# Fitting an antibody to a charged helical surface

How can a binder grip a surface where acidic and basic side chains surround a few hydrophobic ones? Burying a charge costs hydration, so shape and polar partners must be matched together. Here an antibody Fv faces that problem on a bacterial four-helix bundle protein. Every structure and outcome below comes from computational prediction, not measurement.

Target: MDKRTFSFESLDAYRVARRLVCEVYELQKRFPVEERYALCDQIRRAVISVTSNIAEGSGRKSYKEKIHFIEISFGSLTETFSQLINAQDLGYLSENDVENIRPLFNHVAALLSNLKKRYERESSKP

Starting Fv: VH: EVQLVESGGGLVQPGGSLRLSCAASGFKNKVARYHWVRQAPGKGLEWVAAIMTARDLTYYADSVKGRFTISADTSKNTAYLQMNSLRAEDTAVYYCSRIQSGPGLDVWGQGTLVTVSS VL: DIQMTQSPSSLSASVGDRVTITCRASQDIDDYLAWYQQKPGKAPKLLIYSATSLQSGVPSRFSGSRSGTDFTLTISSLQPEDFATYYCQQNYSYPSTFGQGTKVEIK

Here is the predicted structure of the unmutated complex.
Amino acid sequence: MDKRTFSFESLDAYRVARRLVCEVYELQKRFPVEERYALCDQIRRAVISVTSNIAEGSGRKSYKEKIHFIEISFGSLTETFSQLINAQDLGYLSENDVENIRPLFNHVAALLSNLKKRYERESSKP
Amino acid sequence: EVQLVESGGGLVQPGGSLRLSCAASGFKNKVARYHWVRQAPGKGLEWVAAIMTARDLTYYADSVKGRFTISADTSKNTAYLQMNSLRAEDTAVYYCSRIQSGPGLDVWGQGTLVTVSS
Amino acid sequence: DIQMTQSPSSLSASVGDRVTITCRASQDIDDYLAWYQQKPGKAPKLLIYSATSLQSGVPSRFSGSRSGTDFTLTISSLQPEDFATYYCQQNYSYPSTFGQGTKVEIK
Repeated sequence: MDKRTFSFESLDAYRVARRLVCEVYELQKRFPVEERYALCDQIRRAVISVTSNIAEGSGRKSYKEKIHFIEISFGSLTETFSQLINAQDLGYLSENDVENIRPLFNHVAALLSNLKKRYERESSKP
Repeated sequence: EVQLVESGGGLVQPGGSLRLSCAASGFKNKVARYHWVRQAPGKGLEWVAAIMTARDLTYYADSVKGRFTISADTSKNTAYLQMNSLRAEDTAVYYCSRIQSGPGLDVWGQGTLVTVSS
Repeated sequence: DIQMTQSPSSLSASVGDRVTITCRASQDIDDYLAWYQQKPGKAPKLLIYSATSLQSGVPSRFSGSRSGTDFTLTISSLQPEDFATYYCQQNYSYPSTFGQGTKVEIK
């Protein structure tokens, strides 16, 4: 018997964003202990919000609300990347560390944009 | 490529002073985390001091507090270890490390020998 | 201060052997544990950071693991270039501290 799954579990944006969460959690392990309850906390919260907001939007009835949560997810994505740049500027990560993960951020950004466009098209159907 | 070159080691009498330098090249980050680690002849590694330039924080091993001062000149990409009131037990090879990425000491210099002897 | 206790102090092994070195922290240090390799007359080389993460450029035969305050460095199949002294280091709190070292010698 197939188990019951939530609809967001099959979204490409959600699946790839889950990979992003794992990769960011590995990178923040490189931060010094002084950042454990500072930058580490902030970056973990930001990247988790990427997936959380995709899931939240999937459960909303109106497409206006669905789109809103995808926009929040995108904001959390850019916040996470800004925090990686901060870590680089503080000397916790190398330029290569940030450049190696950039394609995954771009991939999630594209998938969020496509999901938003899909919701926009669905909202205009009679 | 990244590189660290230590200098300033030598022979000094007890009670004397030396200033070690650690010249960094090839690092792209403006801020730095430098560490000094020493190794007495035939012995293991001993952490000595650290500086985080982004946060203006310094740390010292108890064995050197009050006698050693770590500093950095970001415009010269150079860290320093000022060693005062030297003792025979300070005799060691002194390594500089600058962290390029992560919490571990990933880039090391070749070391400079300090000998404290009458 | 946090004391790091390594064992064994030395060991003899043959090429191809599986080698295990342990390090125990005197208190909880989370994952803030690094492993280093040092050959005579050379600076230490970072192998493992954050207890289990392999440093870039380090062969995959090296691995780190953690169980509470016990940390293990494993070399799955010892190579001729692996005969060296190995150190653990906690970077959880200042002053940072090293274990006393483990010398790996050819049998």

HC and LC mark the antibody's heavy and light chains, each numbered sequentially. Residues without a chain label belong to the target.

## 1. LC Y32R/Y92D

Both tyrosines rest against V33. How does LC Y32R/Y92D affect the favourability of binding?

It is predicted to rise, and this design becomes the current lead. The pose shifts: LC D92 forms a salt bridge with R36, LC R32 hydrogen-bonds to the K29 backbone, and HC M52, HC L57 and HC Y59 settle against E34. These gains may outweigh placing LC R32 near the similarly charged R36.

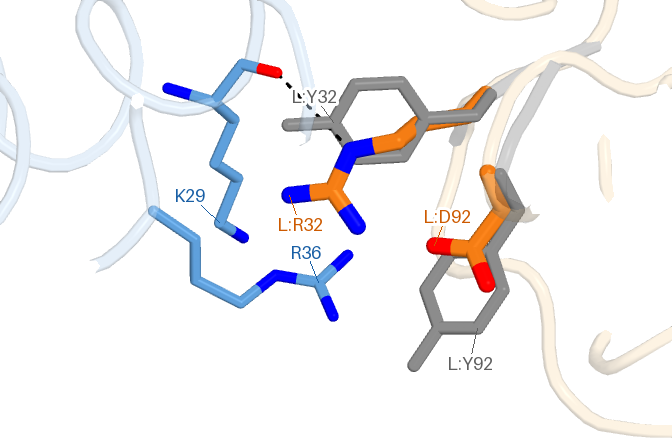
LC Y32R/Y92D near K29 and R36, with the old binder laid onto the new pose (old side chains gray, new orange, target blue). These views use one predicted model apiece and draw its polar contacts as dashes; the text follows the consensus of the predictions, so the two can differ.

## 2. HC S101T/LC R32F

HC S101 touches S94, and LC R32 bonds to the K29 backbone. Can I order HC S101T/LC R32F without losing binding?

No, predicted binding drops. The phenylalanine lies against R36, but the threonine only grazes the target, and LC D30 loses its salt bridge to K29. Lost polar contacts probably cost more than the new packing returns.

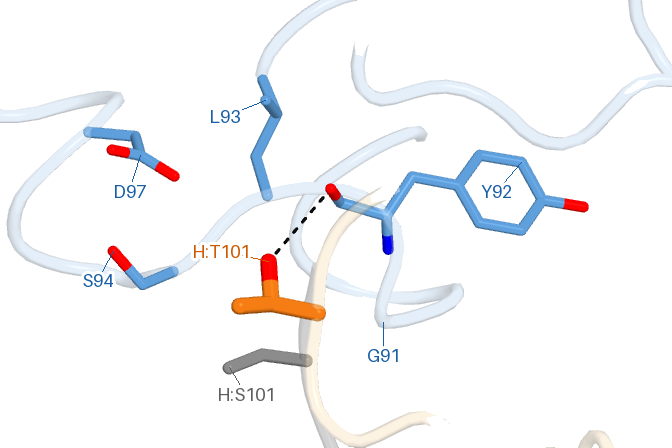
HC S101T beside G91, Y92, L93, S94 and D97.

## 3. LC D30M/S50T

LC D30 pairs with K29, while LC S50 skims R30. What does LC D30M/S50T mean for binding?

Predicted binding is greatly reduced. No reliable pose emerges, so the new contacts are unknown. Methionine cannot form the salt bridge, which may contribute.

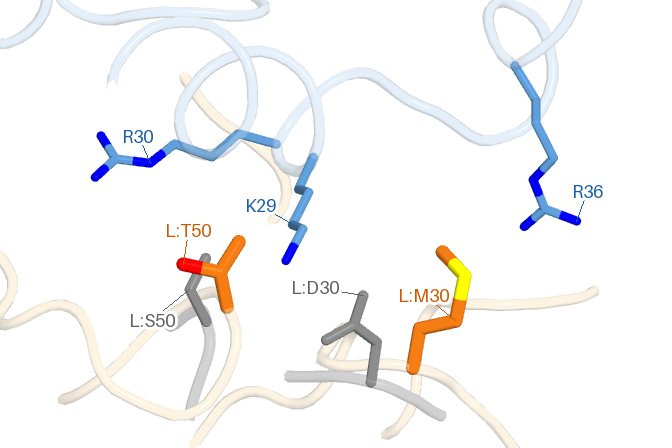
LC D30M/S50T with K29, R30 and R36.

## 4. HC R55F/S101W

HC R55 pairs with E35 and bonds to the E34 backbone, and HC S101 touches S94. How does binding respond to HC R55F/S101W?

It falls sharply in the prediction, and the antibody cannot be placed with confidence. Removing a charge partner or crowding the CDR-H3 loop could each be responsible.

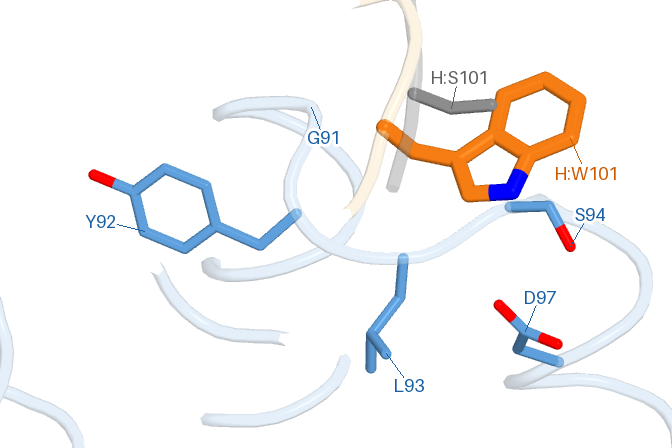
HC S101W with G91, Y92, L93, S94 and D97.

## 5. HC R33L/LC Y49W

HC R33 bonds to the G91 backbone and leans on Y92, while framework residue LC Y49 hardly reaches R30. Is HC R33L/LC Y49W safe to order?

Yes, binding is expected to improve, and this becomes the current lead. The leucine nestles against P32 and Y92, and the tryptophan covers K29 and R30. Elsewhere, HC K28 pairs with E95, and HC N29 and HC Q100 gain hydrogen bonds to the target backbone. Better nonpolar packing is a plausible cause, though neither replacement is tested alone.

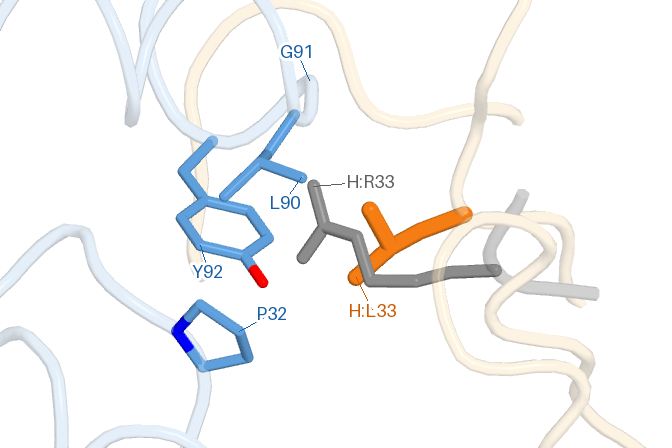
HC R33L among P32, L90, G91 and Y92.

## 6. HC L33F/Y59I

HC L33 contacts P32 and Y92, and HC Y59 both touches and hydrogen-bonds to E34. What is the consequence of HC L33F/Y59I?

Modelled binding is much weaker, with no dependable pose. Phenylalanine may be too large for the leucine's place, and isoleucine lacks the hydroxyl that serves E34.

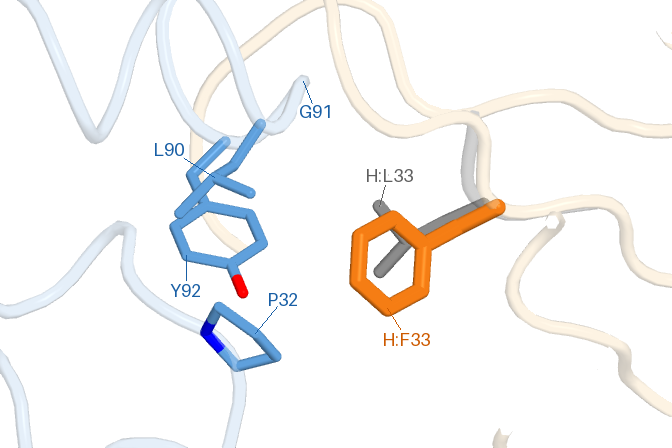
HC L33F, laid onto the earlier design's pose, with P32, L90, G91 and Y92.

## 7. HC L33R/LC D31Y

HC L33 sits on P32 and Y92, and LC D31 pairs with K29. How does HC L33R/LC D31Y change the favourability of binding?

It is predicted to go down. The arginine regains the G91 backbone but gives up P32, while the tyrosine offers K29 packing in place of a charge. Bonds to E95 and Q88 also disappear. This fits a preference for HC L33, although the lost LC salt bridge may matter too.

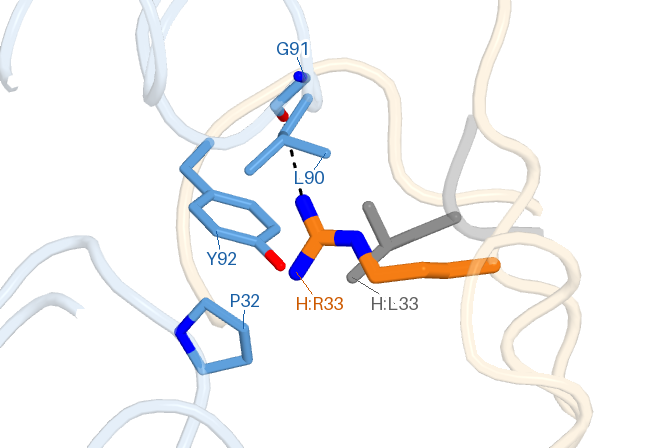
HC L33R beside P32, L90, G91 and Y92.

## 8. HC I99V/LC S53D

HC I99 and LC S53 merely brush G91 and E26, respectively. Can I make HC I99V/LC S53D without worry?

No, a large loss of binding is predicted. The valine has no lasting contact, and the aspartate sits near E26, which probably repels it. CDR-H1 also trades contacts with E95, Q88 and L90 for packing against G91 and Y92.

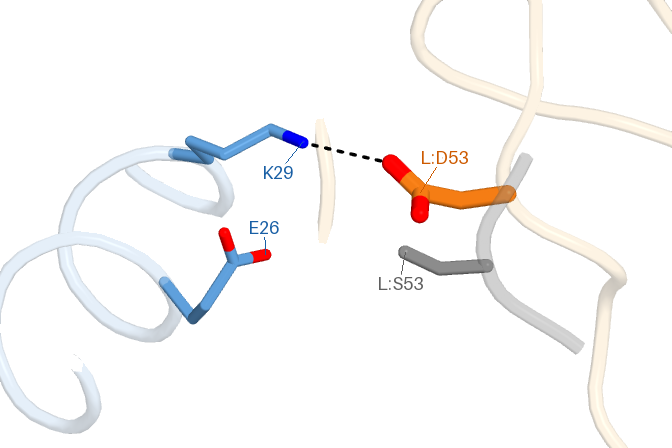
LC S53D near E26 and K29.

## 9. HC S101Y/LC R32W

In the current lead, HC S101 hydrogen-bonds to R30 and D97, and LC R32 lies near R36. How would you summarise the effect of HC S101Y/LC R32W?

Computed binding is far poorer, and the pose is uncertain. Two large rings may be hard to accommodate, even though a like-charge pairing is removed.

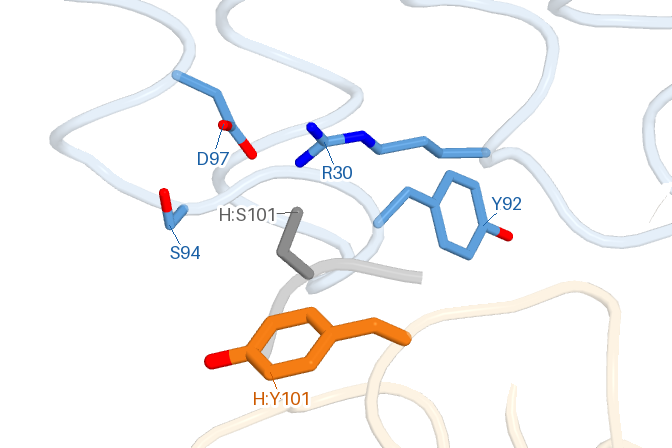
HC S101Y with R30, Y92, S94 and D97.

## 10. HC I99V/S101G

HC I99 grazes G91, while HC S101 links R30 and D97. What happens to binding with HC I99V/S101G?

It is predicted to fall steeply. The valine makes no steady contact, the glycine loses the serine's hydrogen bonds, and CDR-H1 rearranges its contacts. Design 8 shares HC I99V and a similar rearrangement, so the isoleucine may support that loop.

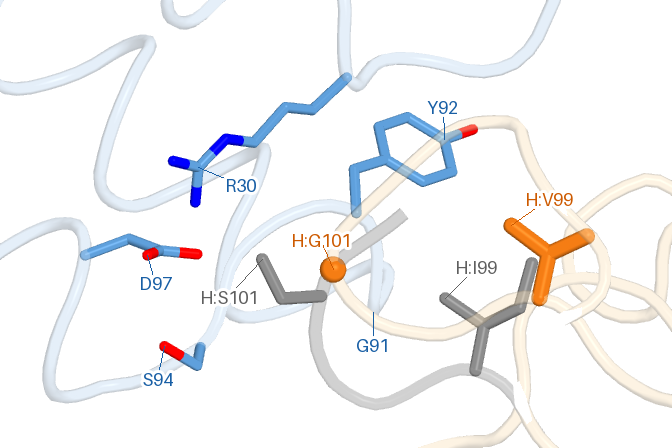
HC I99V/S101G with R30, G91, Y92, S94 and D97.

## 11. HC K28R/LC S53A

HC K28 forms a salt bridge with E95, and LC S53 scarcely meets E26. Can I order HC K28R/LC S53A and keep binding?

Yes, predicted binding holds about steady, and the current lead stays. Arginine preserves the bridge, and alanine makes no stable contact. Either positive side chain seems to suit E95.

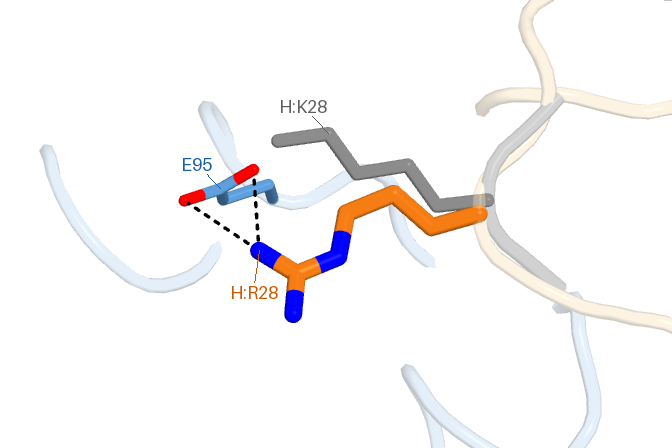
HC K28R beside E95.

## 12. LC S53L/Y94F

LC S53 skims E26, while LC Y94 lies against E34 and hydrogen-bonds to it. What follows from LC S53L/Y94F?

Binding is predicted to weaken. The leucine now contacts E26, and the phenylalanine keeps its packing against E34 but loses the hydrogen bond. Both carboxylates probably fare poorly beside purely nonpolar groups.

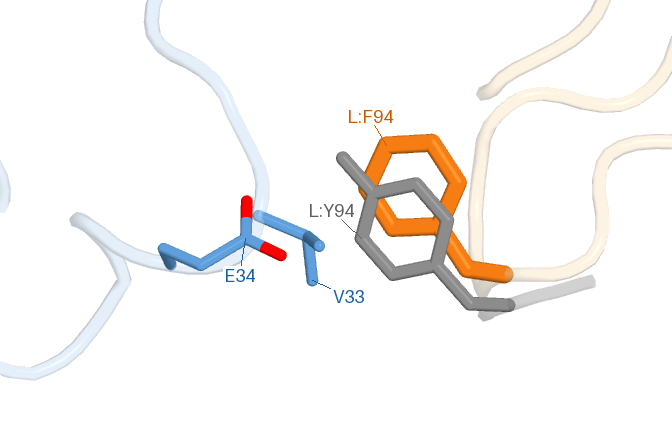
LC Y94F near V33 and E34.

## 13. HC S101T/G102R

HC S101 bonds to R30 and D97, and the HC G102 backbone bonds to R30 and Y92. How does HC S101T/G102R affect binding?

Predicted binding drops greatly, leaving no trustworthy pose. Added bulk may disrupt this close backbone approach, and the arginine could also repel R30.

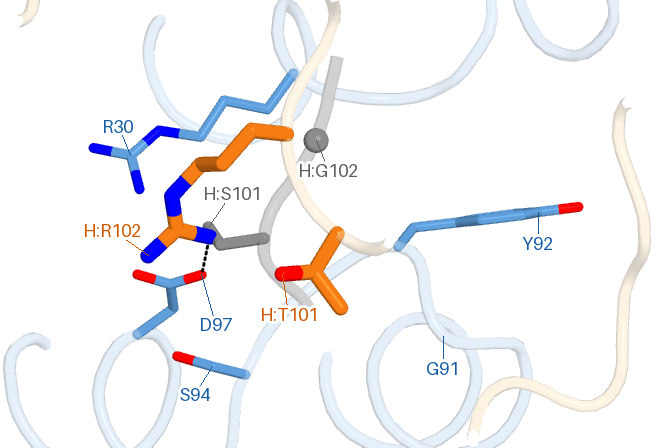
HC S101T/G102R with R30, G91, Y92, S94 and D97.

## 14. LC N91D/Y94R

LC N91 lightly touches V33, and LC Y94 packs and hydrogen-bonds with E34. Can I order LC N91D/Y94R without sacrificing binding?

Yes, binding is predicted to improve, making this the current lead. The arginine forms a salt bridge with E34, while the aspartate still only brushes V33, and HC S101 loses its backbone bond to R30. The new charge pair is a plausible contributor, but the two replacements cannot be separated.

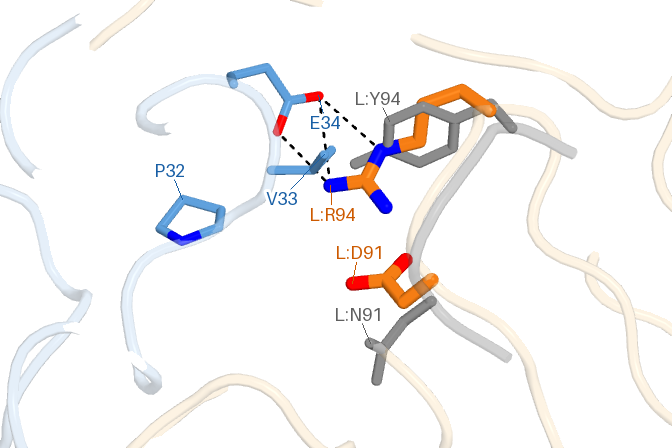
LC N91D/Y94R with P32, V33 and E34.

## 15. HC N29Q/Q100E

HC N29 bonds to the Q88 backbone, and HC Q100 pairs backbone to backbone with S94. What is the net effect of HC N29Q/Q100E?

Modelled binding is essentially unaltered, so the current lead stays. Both bonds survive, and the glutamine also touches D89. The S94 bond probably tolerates the change because it uses no side chain.

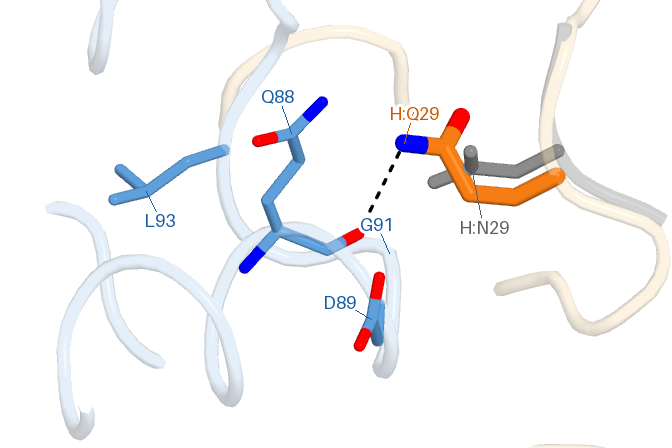
HC N29Q near Q88, D89, G91 and L93.

## 16. HC N29Q/LC T52N

HC N29 bonds to the Q88 backbone, while LC T52 has no regular target partner. How does HC N29Q/LC T52N affect the favourability of binding?

It is about the same in the prediction, and neither replacement is kept. The glutamine reaches the backbones of Q88 and L93, and LC N52 stays unengaged. Either amide appears adequate at HC position 29.

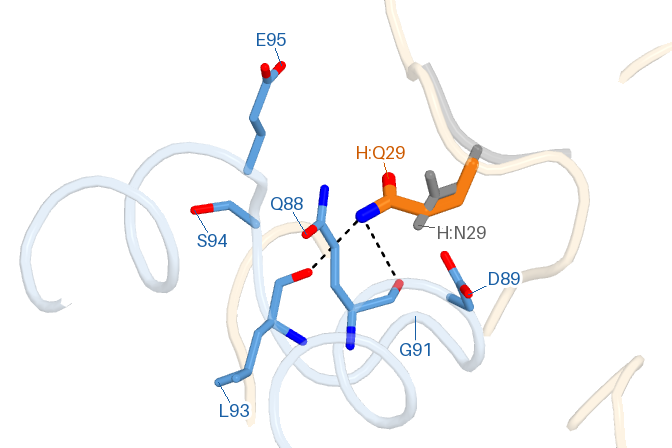
HC N29Q with Q88, D89, G91, L93, S94 and E95.

## 17. HC V31F/S101D

HC V31 rests on L90, and HC S101 bonds to R30 and D97. Can I order HC V31F/S101D without risking binding?

No, binding is expected to drop. The phenylalanine still meets L90, and the aspartate touches R30 and bonds to S94, but it sits near D97. That repulsion may outweigh the new bonds, though the larger ring could also contribute.

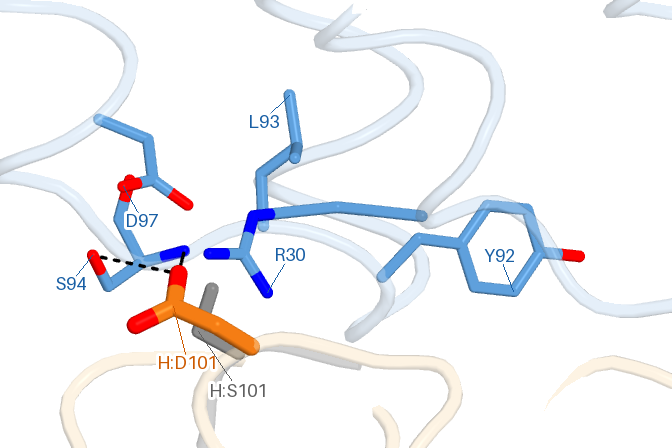
HC S101D with R30, Y92, L93, S94 and D97.

## What this target wants

Design 14 is the best overall, with far better predicted binding than the start. It carries HC R33L and LC Y32R/Y49W/N91D/Y92D/Y94R.

Final Fv: VH: EVQLVESGGGLVQPGGSLRLSCAASGFKNKVALYHWVRQAPGKGLEWVAAIMTARDLTYYADSVKGRFTISADTSKNTAYLQMNSLRAEDTAVYYCSRIQSGPGLDVWGQGTLVTVSS VL: DIQMTQSPSSLSASVGDRVTITCRASQDIDDRLAWYQQKPGKAPKLLIWSATSLQSGVPSRFSGSRSGTDFTLTISSLQPEDFATYYCQQDDSRPSTFGQGTKVEIK

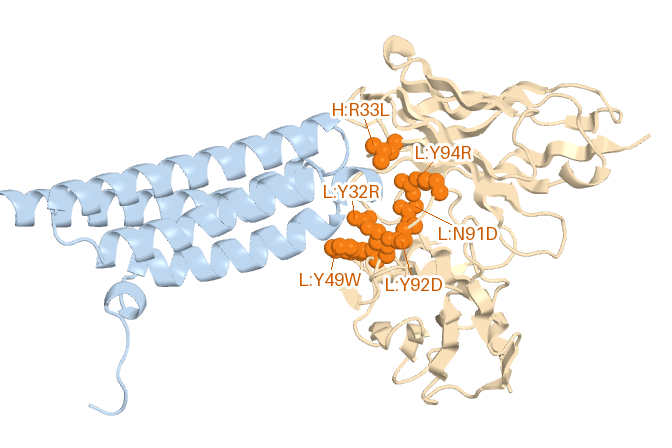
The final complex, with the target pale blue, the binder pale orange and side chains that differ from the start as orange spheres.

The predictions favour complementary charges: HC K28 (or arginine) for E95, HC R55 for E35, LC R94 for E34 and LC D92 for R36. They also favour fitted nonpolar packing, with HC L33 and HC M52 against P32 and Y92, HC V31 on L90, and LC W49 across K29 and R30. Hydrogen bonds come from an amide at HC position 29, the HC Y59 hydroxyl and a compact CDR-H3 containing HC S101 and HC G102.

Because replacements come in pairs, single-position preferences remain inferences. Still, every design that replaces HC S101 fares worse. The predictions also argue against bulk at HC position 102, acids beside E26 or D97, and stripping polar partners from K29, E34 or E35.